# Side-chain edits to a minibinder for a *Halobellus inordinatus* DUF7344 protein

A binder at this site must cover exposed hydrophobic side chains while accommodating the acidic and basic residues around them, since burying a charge without a partner is costly. The target is a DUF7344 domain-containing protein from *Halobellus inordinatus*, possibly a single domain of it, and the binder is a helical miniprotein of 86 residues. None of these binders has been made or assayed; all structures and binding effects are predictions.

Target sequence: MDDRRRRYVLYALAEDPEWTLQELATRLVAWEEGVEDDDVGPHCRERRYISLYHTHLPKLADEDVVEFDADAERITSGERAAEVIEFLAAVE

Starting binder: SIEYIYRLLREIYEFVRRRRRGGDDEARRYDLLFSLLYIISPDNFKEELVREFERELRRRGISPEEATPEEFADFLFEYIKRILRQ

A model of the two together, with the target as the first chain:
């Protein structure tokens, strides 16, 4: 369910405004599989990493929800992150 | 057949555009709704959205020509809640 992954990125930003791509990929797998971060396998993490890098982070950046530094592989909350996260919580 | 959806979207967009800088709470709410729909919706959501909104209008006995931007916005809020439950 690729579309749920952008929602999970919103949840991650609600917890911490700054992530490495590897950390974020790990967290997404952990949520999807219901395991702890330490139990996430490298194969699953790599697949999430690839989809985040090429698809999900660019789409979130289009809406100013994230700032994605692809060269540094770092993600920070964008200008609209707090508003969108708050709105998501209100409609859930 | 989807032309009324585009009319309704245009009307909401013009409302948001005019009032965004004025800090209007309703305009802000619609702007956030569209951003969240873009972010969390499946790639094929437009076809599903049209089908579901037509079904809702039929249930209420409302012709597409008479649907208001407010009715469409209320529907979109319910639609996004369905996506979130998936």
């Amino acid at each position: 369910m690729d579309d749920r992954r952008r929602r999970y990125v919103l949840y991650a930003l609600a917890e911490d405004p700054e992530w490495t791509l590897q950390e974020l990929a790990t967290r997404l797998v952990a949520w999807e599989e219901g395991v702890e971060d330490d139990d996430v396998g490298p194969h699953c993490r790599e697949r999430r990493y690839i989809s985040l890098y090429h698809t999900h982070l660019p789409k979130l950046a289009d809406e100013d929800v994230v700032e994605f530094d692809a060269d540094a592989e770092r993600i920070t909350s964008g200008e609209r992150a707090a508003e969108v996260i708050e709105f998501l919580a209100a409609v859930e | 057949s989807i032309e009324y959806i585009y009319r309704l979207l245009r009307e909401i967009y013009e409302f948001v555009r005019r009032r965004r800088r004025g800090g209007d709470d309703e305009a802000r709410r619609y702007d956030l709704l569209f951003s969240l729909l873009y972010i969390i919706s499946p790639d094929n959501f437009k076809e599903e959205l049209v089908r579901e909104f037509e079904r809702e209008l039929r249930r209420r006995g409302i012709s597409p020509e008479e649907a208001t931007p407010e009715e469409f916005a209320d529907f979109l809020f319910e639609y996004i809640k369905r996506i979130l439950r998936q």

Binder helix 2 initially lies across the site, with Leu32, Leu33 and Leu36 against target Phe87, while helix 4 reaches target Arg7, Leu88 and Val91. Every edit is to the binder, and each design is compared with the working design, the best so far.

## Design 1

Predicted binding to the target, given p.Arg28Lys + p.Leu32Ile + p.Gln86Arg, drops. In helix 2, Lys28 keeps the salt bridge to target Glu83, and Ile32 still meets Glu83, Val84 and Phe87. Terminal Arg86 keeps the backbone hydrogen bond to target Arg4. Elsewhere, binder Tyr38 loses its hydrogen bond to target Asp62, and binder Arg20 approaches the like-charged target Arg80. Either shift could be costly, but neither can be traced to one edit. The starting binder remains the working design.

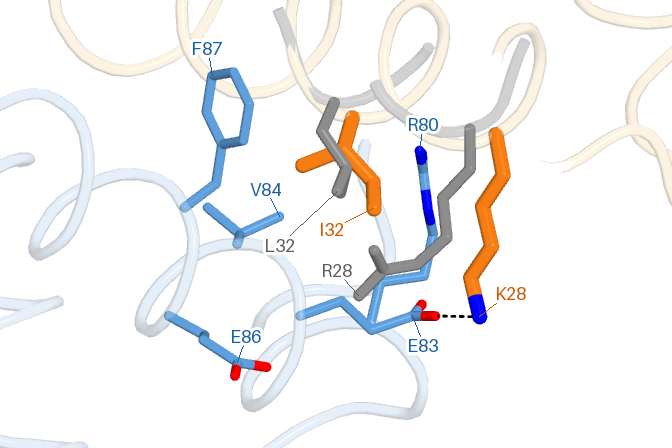
The p.Leu32Ile and p.Arg28Lys sites near target Arg80, Glu83, Val84 and Phe87, with old side chains gray, new ones orange and target residues blue. Only one of the repeated predictions is pictured each time, with dashes for its possible hydrogen bonds; the text goes by what most predictions agree on, which may be fewer bonds.

## Design 2

Binding strength for the p.Leu32Trp + p.Ile39Tyr variant is predicted to be far lower than for the working design. Leu32 normally rests on target Glu83, Val84 and Phe87, while Ile39, further along helix 2, fits against Arg6, Leu60 and Glu63. The variant has no reliable placement on the target, so its contacts cannot be read. One or both aromatic rings may be too bulky, and the pair is discarded.

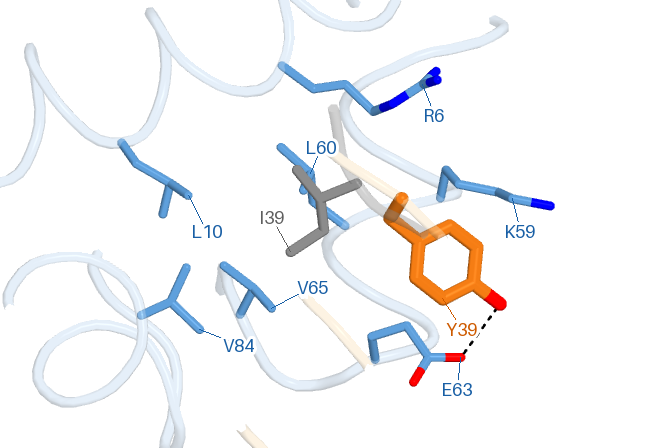
The p.Ile39Tyr site among target Arg6, Leu10, Lys59, Leu60 and Glu63.

## Design 3

Modeling suggests that, upon p.Leu32Ile + p.Leu36Phe, the binder loses affinity for the target. Ile32 retains leucine's partners, and Phe36, like Leu36, lies against target Phe87 and Leu88. Binder Asp31 gains a backbone hydrogen bond to target Arg80 and binder Ser35 settles against target Glu63, but binder Arg20 again nears Arg80. That repulsion and the β-branched Ile32 are both shared with design 1, making them suspects without clearing Phe36. Neither edit is kept.

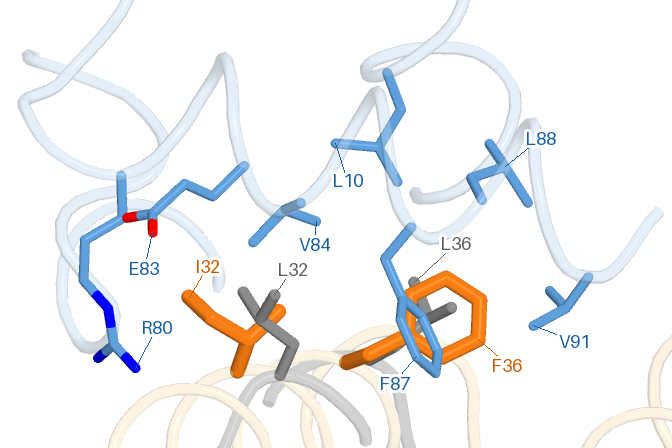
The p.Leu32Ile and p.Leu36Phe sites facing target Glu83, Val84, Phe87 and Leu88.

## Design 4

The computed binding verdict for p.Leu36Gly is a large worsening. Leu36 covers target Phe87 and Leu88 from helix 2, and with glycine there the complex cannot be modeled with confidence. Removing the side chain probably leaves a hydrophobic cavity and may also loosen the helix. This edit stands alone, so the loss belongs to position 36, where leucine stays.

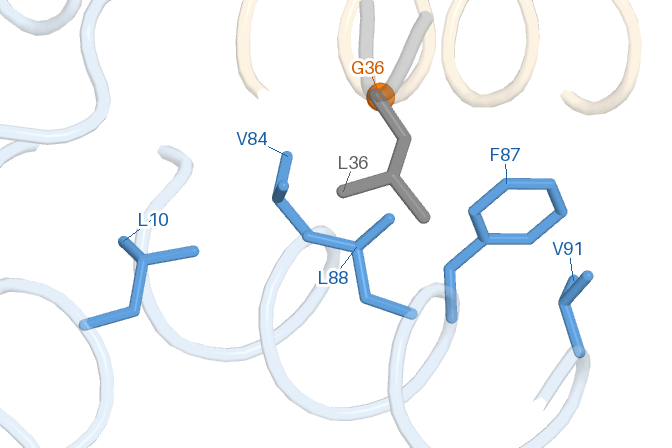
The p.Leu36Gly site opposite target Val84, Phe87, Leu88 and Val91.

## Design 5

With p.Lys81Arg on the binder, predicted binding is flat against the working design. Either side chain at this helix 4 position only grazes target Val91. Exchanging one long cation for another at the interface margin plausibly changes little, and Lys81 is retained.

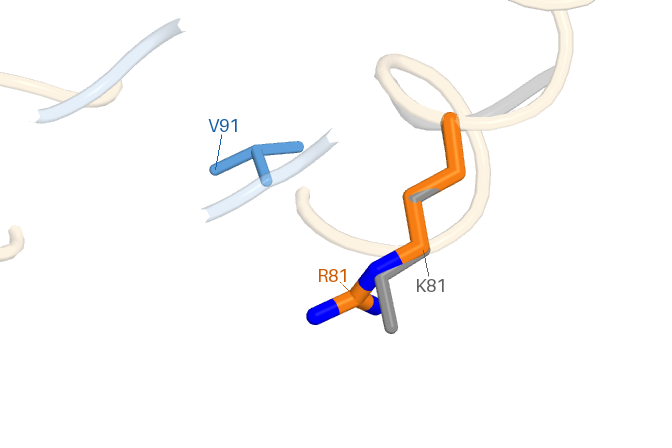
The p.Lys81Arg site beside target Val91.

## Design 6

Predicted binding, given p.Tyr6Arg + p.Arg21Gly, stays about level. Both positions lie in helix 1, and neither engages the target consistently before or after. Binder Pro42 loses its contact with target Asp3 at no evident cost, which suggests that this contact is dispensable. The working design is unchanged.

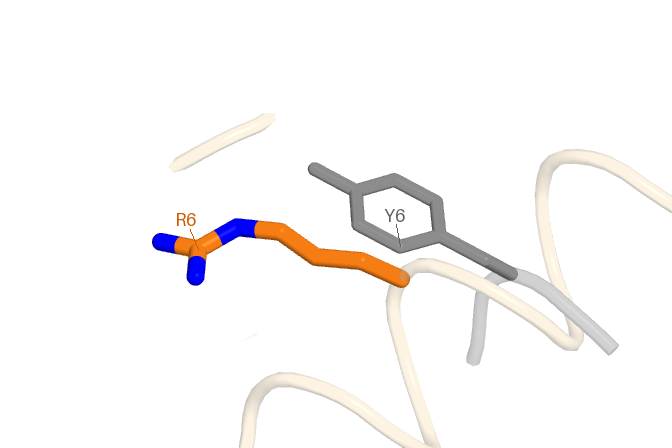
The p.Tyr6Arg site, with no target residue close enough to draw.

## Design 7

Binding strength for the p.Arg17Glu + p.Leu33Ala variant appears higher in the model than for the working design. Position 17, in helix 1, has no lasting target contact with either charge. In helix 2, Ala33 still touches target Phe87 as leucine did, and binder Tyr38 gains a backbone hydrogen bond to target Lys59. The smaller side chain may let the helix seat better, or the charge reversal may ease the approach to the site's basic residues. The effects are not separated, and both edits enter the working design.

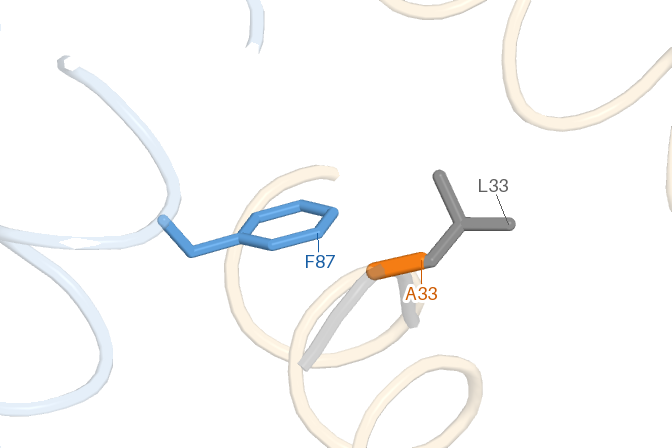
The p.Leu33Ala site next to target Phe87.

## Design 8

Modeling suggests that, upon p.Ser35Thr + p.Ile40Leu + p.Ile80Leu, the binder gains affinity. Ser35 hydrogen-bonds to target Glu63 and Arg80; threonine keeps only the Arg80 bond but, with its extra methyl group, packs against both residues. At the end of helix 2, Ile40 only brushes target Asp3 and Arg7, whereas Leu40 lies against Arg6 and Arg7. In helix 4, Leu80 firms up isoleucine's marginal contact with target Phe87.

Binder Leu36 also reaches target Val84, while binder Ser41 loses a backbone hydrogen bond to target Arg6. Closer packing, including against the aliphatic parts of charged side chains, is a plausible source of the gain, although no edit can be credited individually. All three are carried forward.

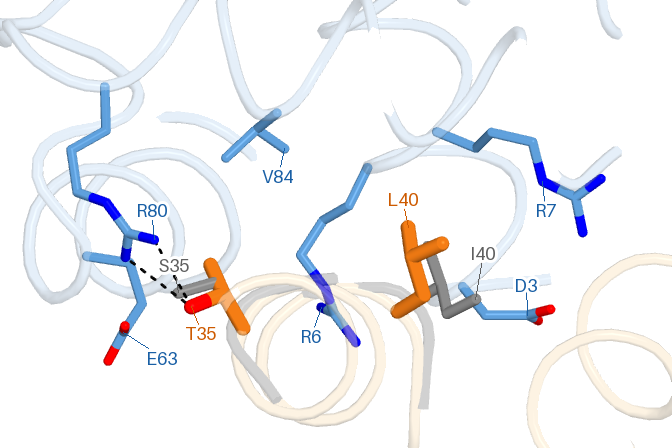
The p.Ser35Thr and p.Ile40Leu sites with target Arg6, Arg7, Glu63 and Arg80.

## Design 9

The computed binding verdict for p.Leu36Val + p.Asp43Ser is a marked worsening. The shorter Val36 still meets target Phe87 and Leu88 but no longer Val84. In the loop after helix 2, Ser43 hardly reaches target Lys59, with which aspartate forms a salt bridge. Binder Leu32 leaves target Val84 and binder Ala33 leaves Phe87, although binder Leu80 picks up target Val91. Poorer hydrophobic filling and the lost ion pair may both contribute. The edits are dropped.

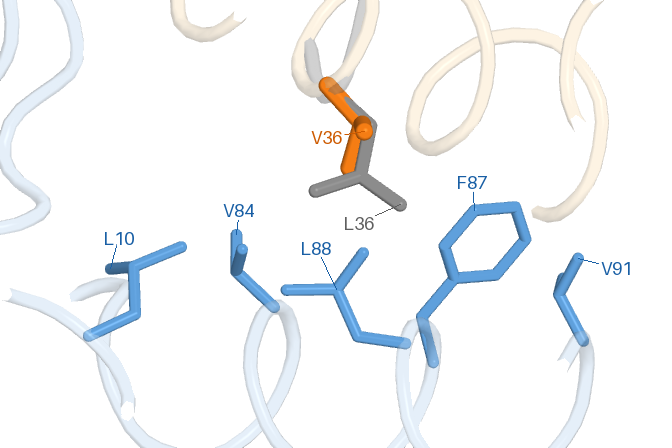
The p.Leu36Val site facing target Val84, Phe87 and Leu88.

## Design 10

With p.Asp31Gln + p.Ile39Phe + p.Leu40Tyr on the binder, predicted binding is far below that of the working design. The edits, all in helix 2, replace the salt-bridge partner of target Arg80 (Asp31), the residue against Leu10, Leu60 and Glu63 (Ile39), and the one against Arg6 and Arg7 (Leu40). No trustworthy binding geometry emerges. As in design 2, an aromatic residue at 39 may cause crowding, but the lost charge and the second ring are also candidates. None is adopted.

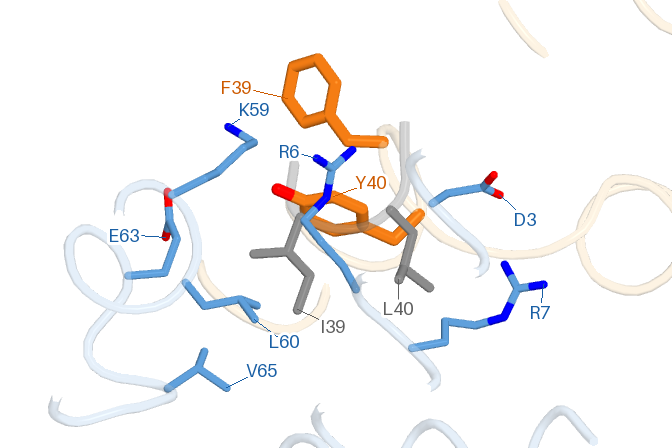
The p.Leu40Tyr and p.Ile39Phe sites near target Arg6, Arg7, Leu60 and Glu63.

## Design 11

Predicted binding, given p.Ser41Gly, rises. Ser41, in the loop just after helix 2, makes a backbone hydrogen bond to target Lys59 in the working design, whereas Gly41 has no persistent target contact. Binder Leu36 also loses its contact with target Val84, so the contacts do not explain the gain. Glycine can adopt backbone angles unfavorable to other residues and may relieve strain at the helix exit. The edit joins the working design.

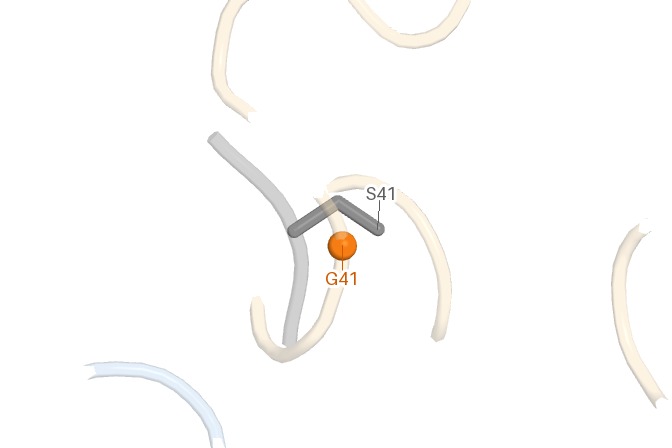
The p.Ser41Gly site, with no target residue near enough to be shown.

## Design 12

Binding strength for the p.Leu32Arg + p.Ala33Val variant is predicted to be about level with the working design. Arg32 gives up leucine's packing on target Glu83 and Val84, but forms a salt bridge with Glu83 and still lies against Phe87. Val33 touches Phe87 as alanine does, while binder Leu80 loses that contact. The new ion pair may offset the lost packing, suggesting that position 32 accepts a flexible, partly polar side chain. Leu32 and Ala33 remain.

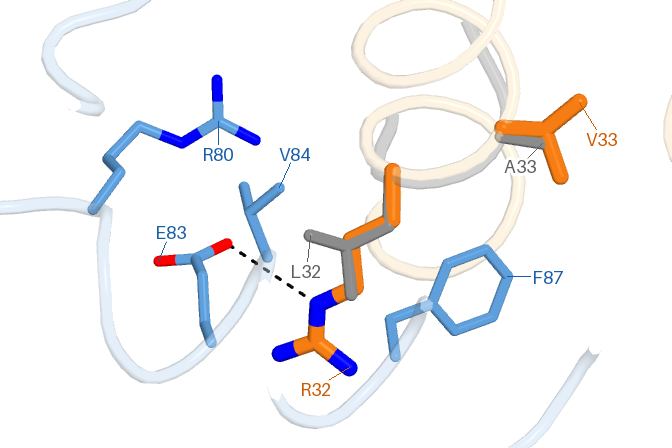
The p.Leu32Arg and p.Ala33Val sites with target Arg80, Glu83, Val84 and Phe87.

## Design 13

Modeling suggests that, upon p.Leu80Tyr, the binder loses much of its affinity. Leu80 rests on target Phe87, but tyrosine finds no regular partner on the target. Binder Leu84 also separates from target Glu92, and binder Gln86 loses its backbone hydrogen bond to target Arg4. Because design 12 tolerates losing the contact between Leu80 and Phe87, the larger cost here may come from the bulky ring displacing the end of helix 4. Leucine is retained.

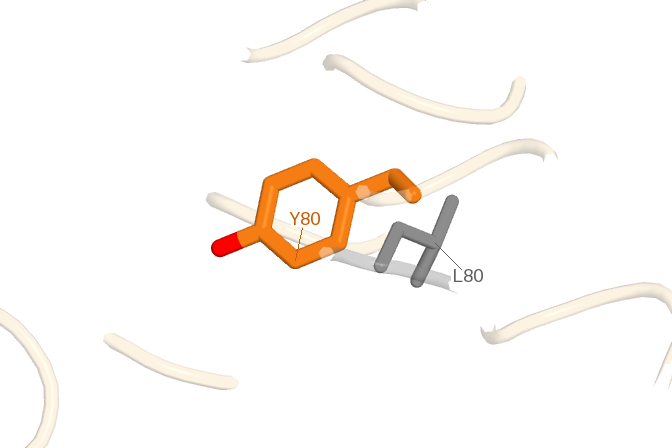
The p.Leu80Tyr site, with the old binder superimposed on the new pose and no target residue within drawing range.

## Design 14

The computed binding verdict for p.Ile39Val + p.Arg85Gln + p.Gln86Leu is a substantial worsening. Val39 preserves isoleucine's backbone hydrogen bond to target Arg6 and its packing on Leu60 and Glu63. At the C-terminus, Gln85 loses arginine's glancing contact with target Arg4, and Leu86 merely skims Arg4 where glutamine makes a backbone hydrogen bond. Binder Leu84 again leaves target Glu92. The pattern resembles design 13 and suggests a loosened terminus, though the smaller Val39 may also fill its space less well. The working design stands.

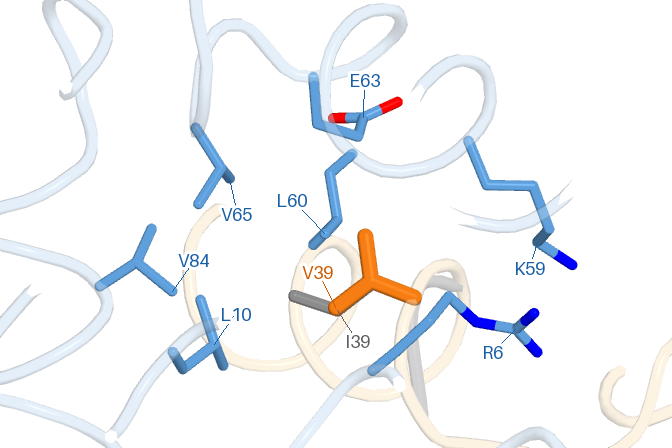
The p.Ile39Val site among target Arg6, Leu10, Leu60 and Glu63.

## Design 15

With p.Arg28Gln + p.Asp43Ala + p.Phe77Met on the binder, predicted binding is down against the working design. Gln28 and Ala43 have no sustained target contacts, so the salt bridges to target Glu83 and Lys59, respectively, are gone. In helix 4, methionine at 77 makes only the faint contact with target Phe87 that phenylalanine does. The missing ion pairs are the likeliest cause, with their shares unresolved. The edits are set aside.

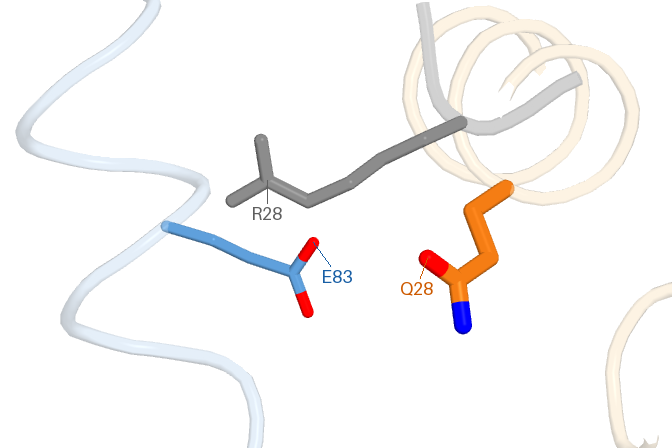
The p.Arg28Gln site opposite target Glu83.

## Design 16

Predicted binding, given p.Leu40Phe, drops sharply. Phe40 keeps leucine's contacts with target Arg6 and Arg7 and extends to Val84 and Leu88, but its neighbors rearrange. Binder Leu32 loses target Val84, binder Leu36 trades Leu88 for Val84, and binder Leu84 gains Phe87 while losing Glu92. The ring appears to wedge into the hydrophobic patch and disturb the existing fit, so reaching more of the target does not help. Leu40 stays.

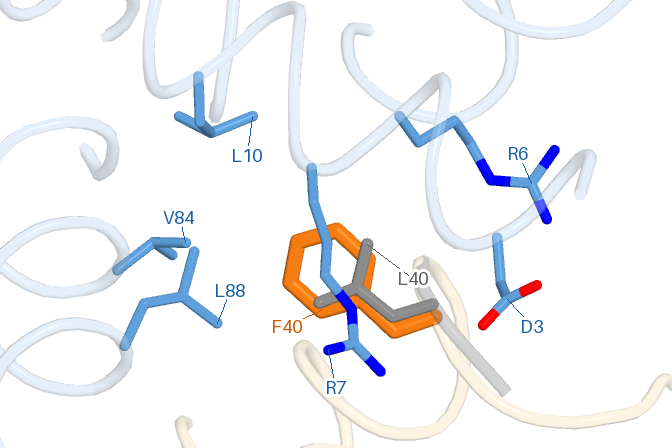
The p.Leu40Phe site with target Arg6, Arg7, Val84 and Leu88.

## The final design

Design 11 is the best overall, with a confidently modeled interface and far better predicted binding than the starting binder. It carries p.Arg17Glu + p.Leu33Ala + p.Ser35Thr + p.Ile40Leu + p.Ser41Gly + p.Ile80Leu.

Final binder: SIEYIYRLLREIYEFVERRRRGGDDEARRYDLAFTLLYILGPDNFKEELVREFERELRRRGISPEEATPEEFADFLFEYLKRILRQ

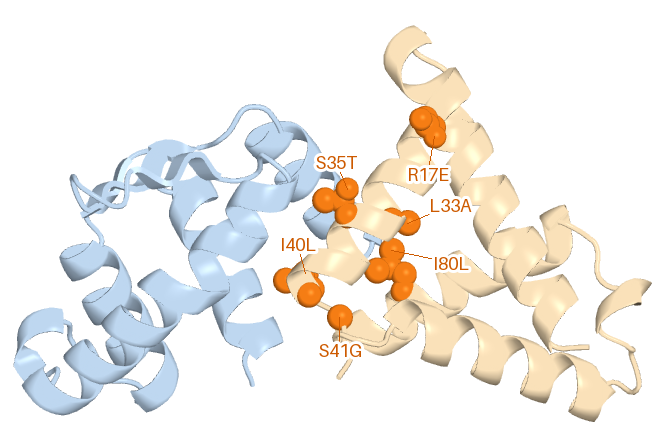
The whole final complex, with the target pale blue, the binder pale orange and side chains that differ from the start as orange spheres.

## What the target wants from a binder

The predictions favor medium-sized aliphatic side chains over the patch formed by target Val84, Phe87, Leu88 and Val91. Binder Leu36 is central, supported by Leu32, Leu80 and Leu84, and alanine suffices at 33. Further along helix 2, they favor Ile39 against target Leu60 and Glu63, Leu40 against Arg6 and Arg7, and glycine in the loop at 41.

Around this core, the favored design matches the target's charges: binder Arg28 with target Glu83, Asp31 with Arg80, and Asp43 with Lys59. Binder Thr35 and Tyr38 combine packing with hydrogen bonds, to target Arg80 and to Lys59 and Asp62, respectively. The binder's C-terminus stays close to target Arg4, Arg7 and Glu92.

The clearest things to avoid, according to the models, are glycine at 36, phenylalanine at 40 and tyrosine at 80, each examined alone. Evidence from combined edits also argues against aromatics at 32, 36 or 39, isoleucine at 32, valine at 36 or 39, and removal of the salt bridges or the terminal hydrogen bond. The predictions favor a close fit over added bulk.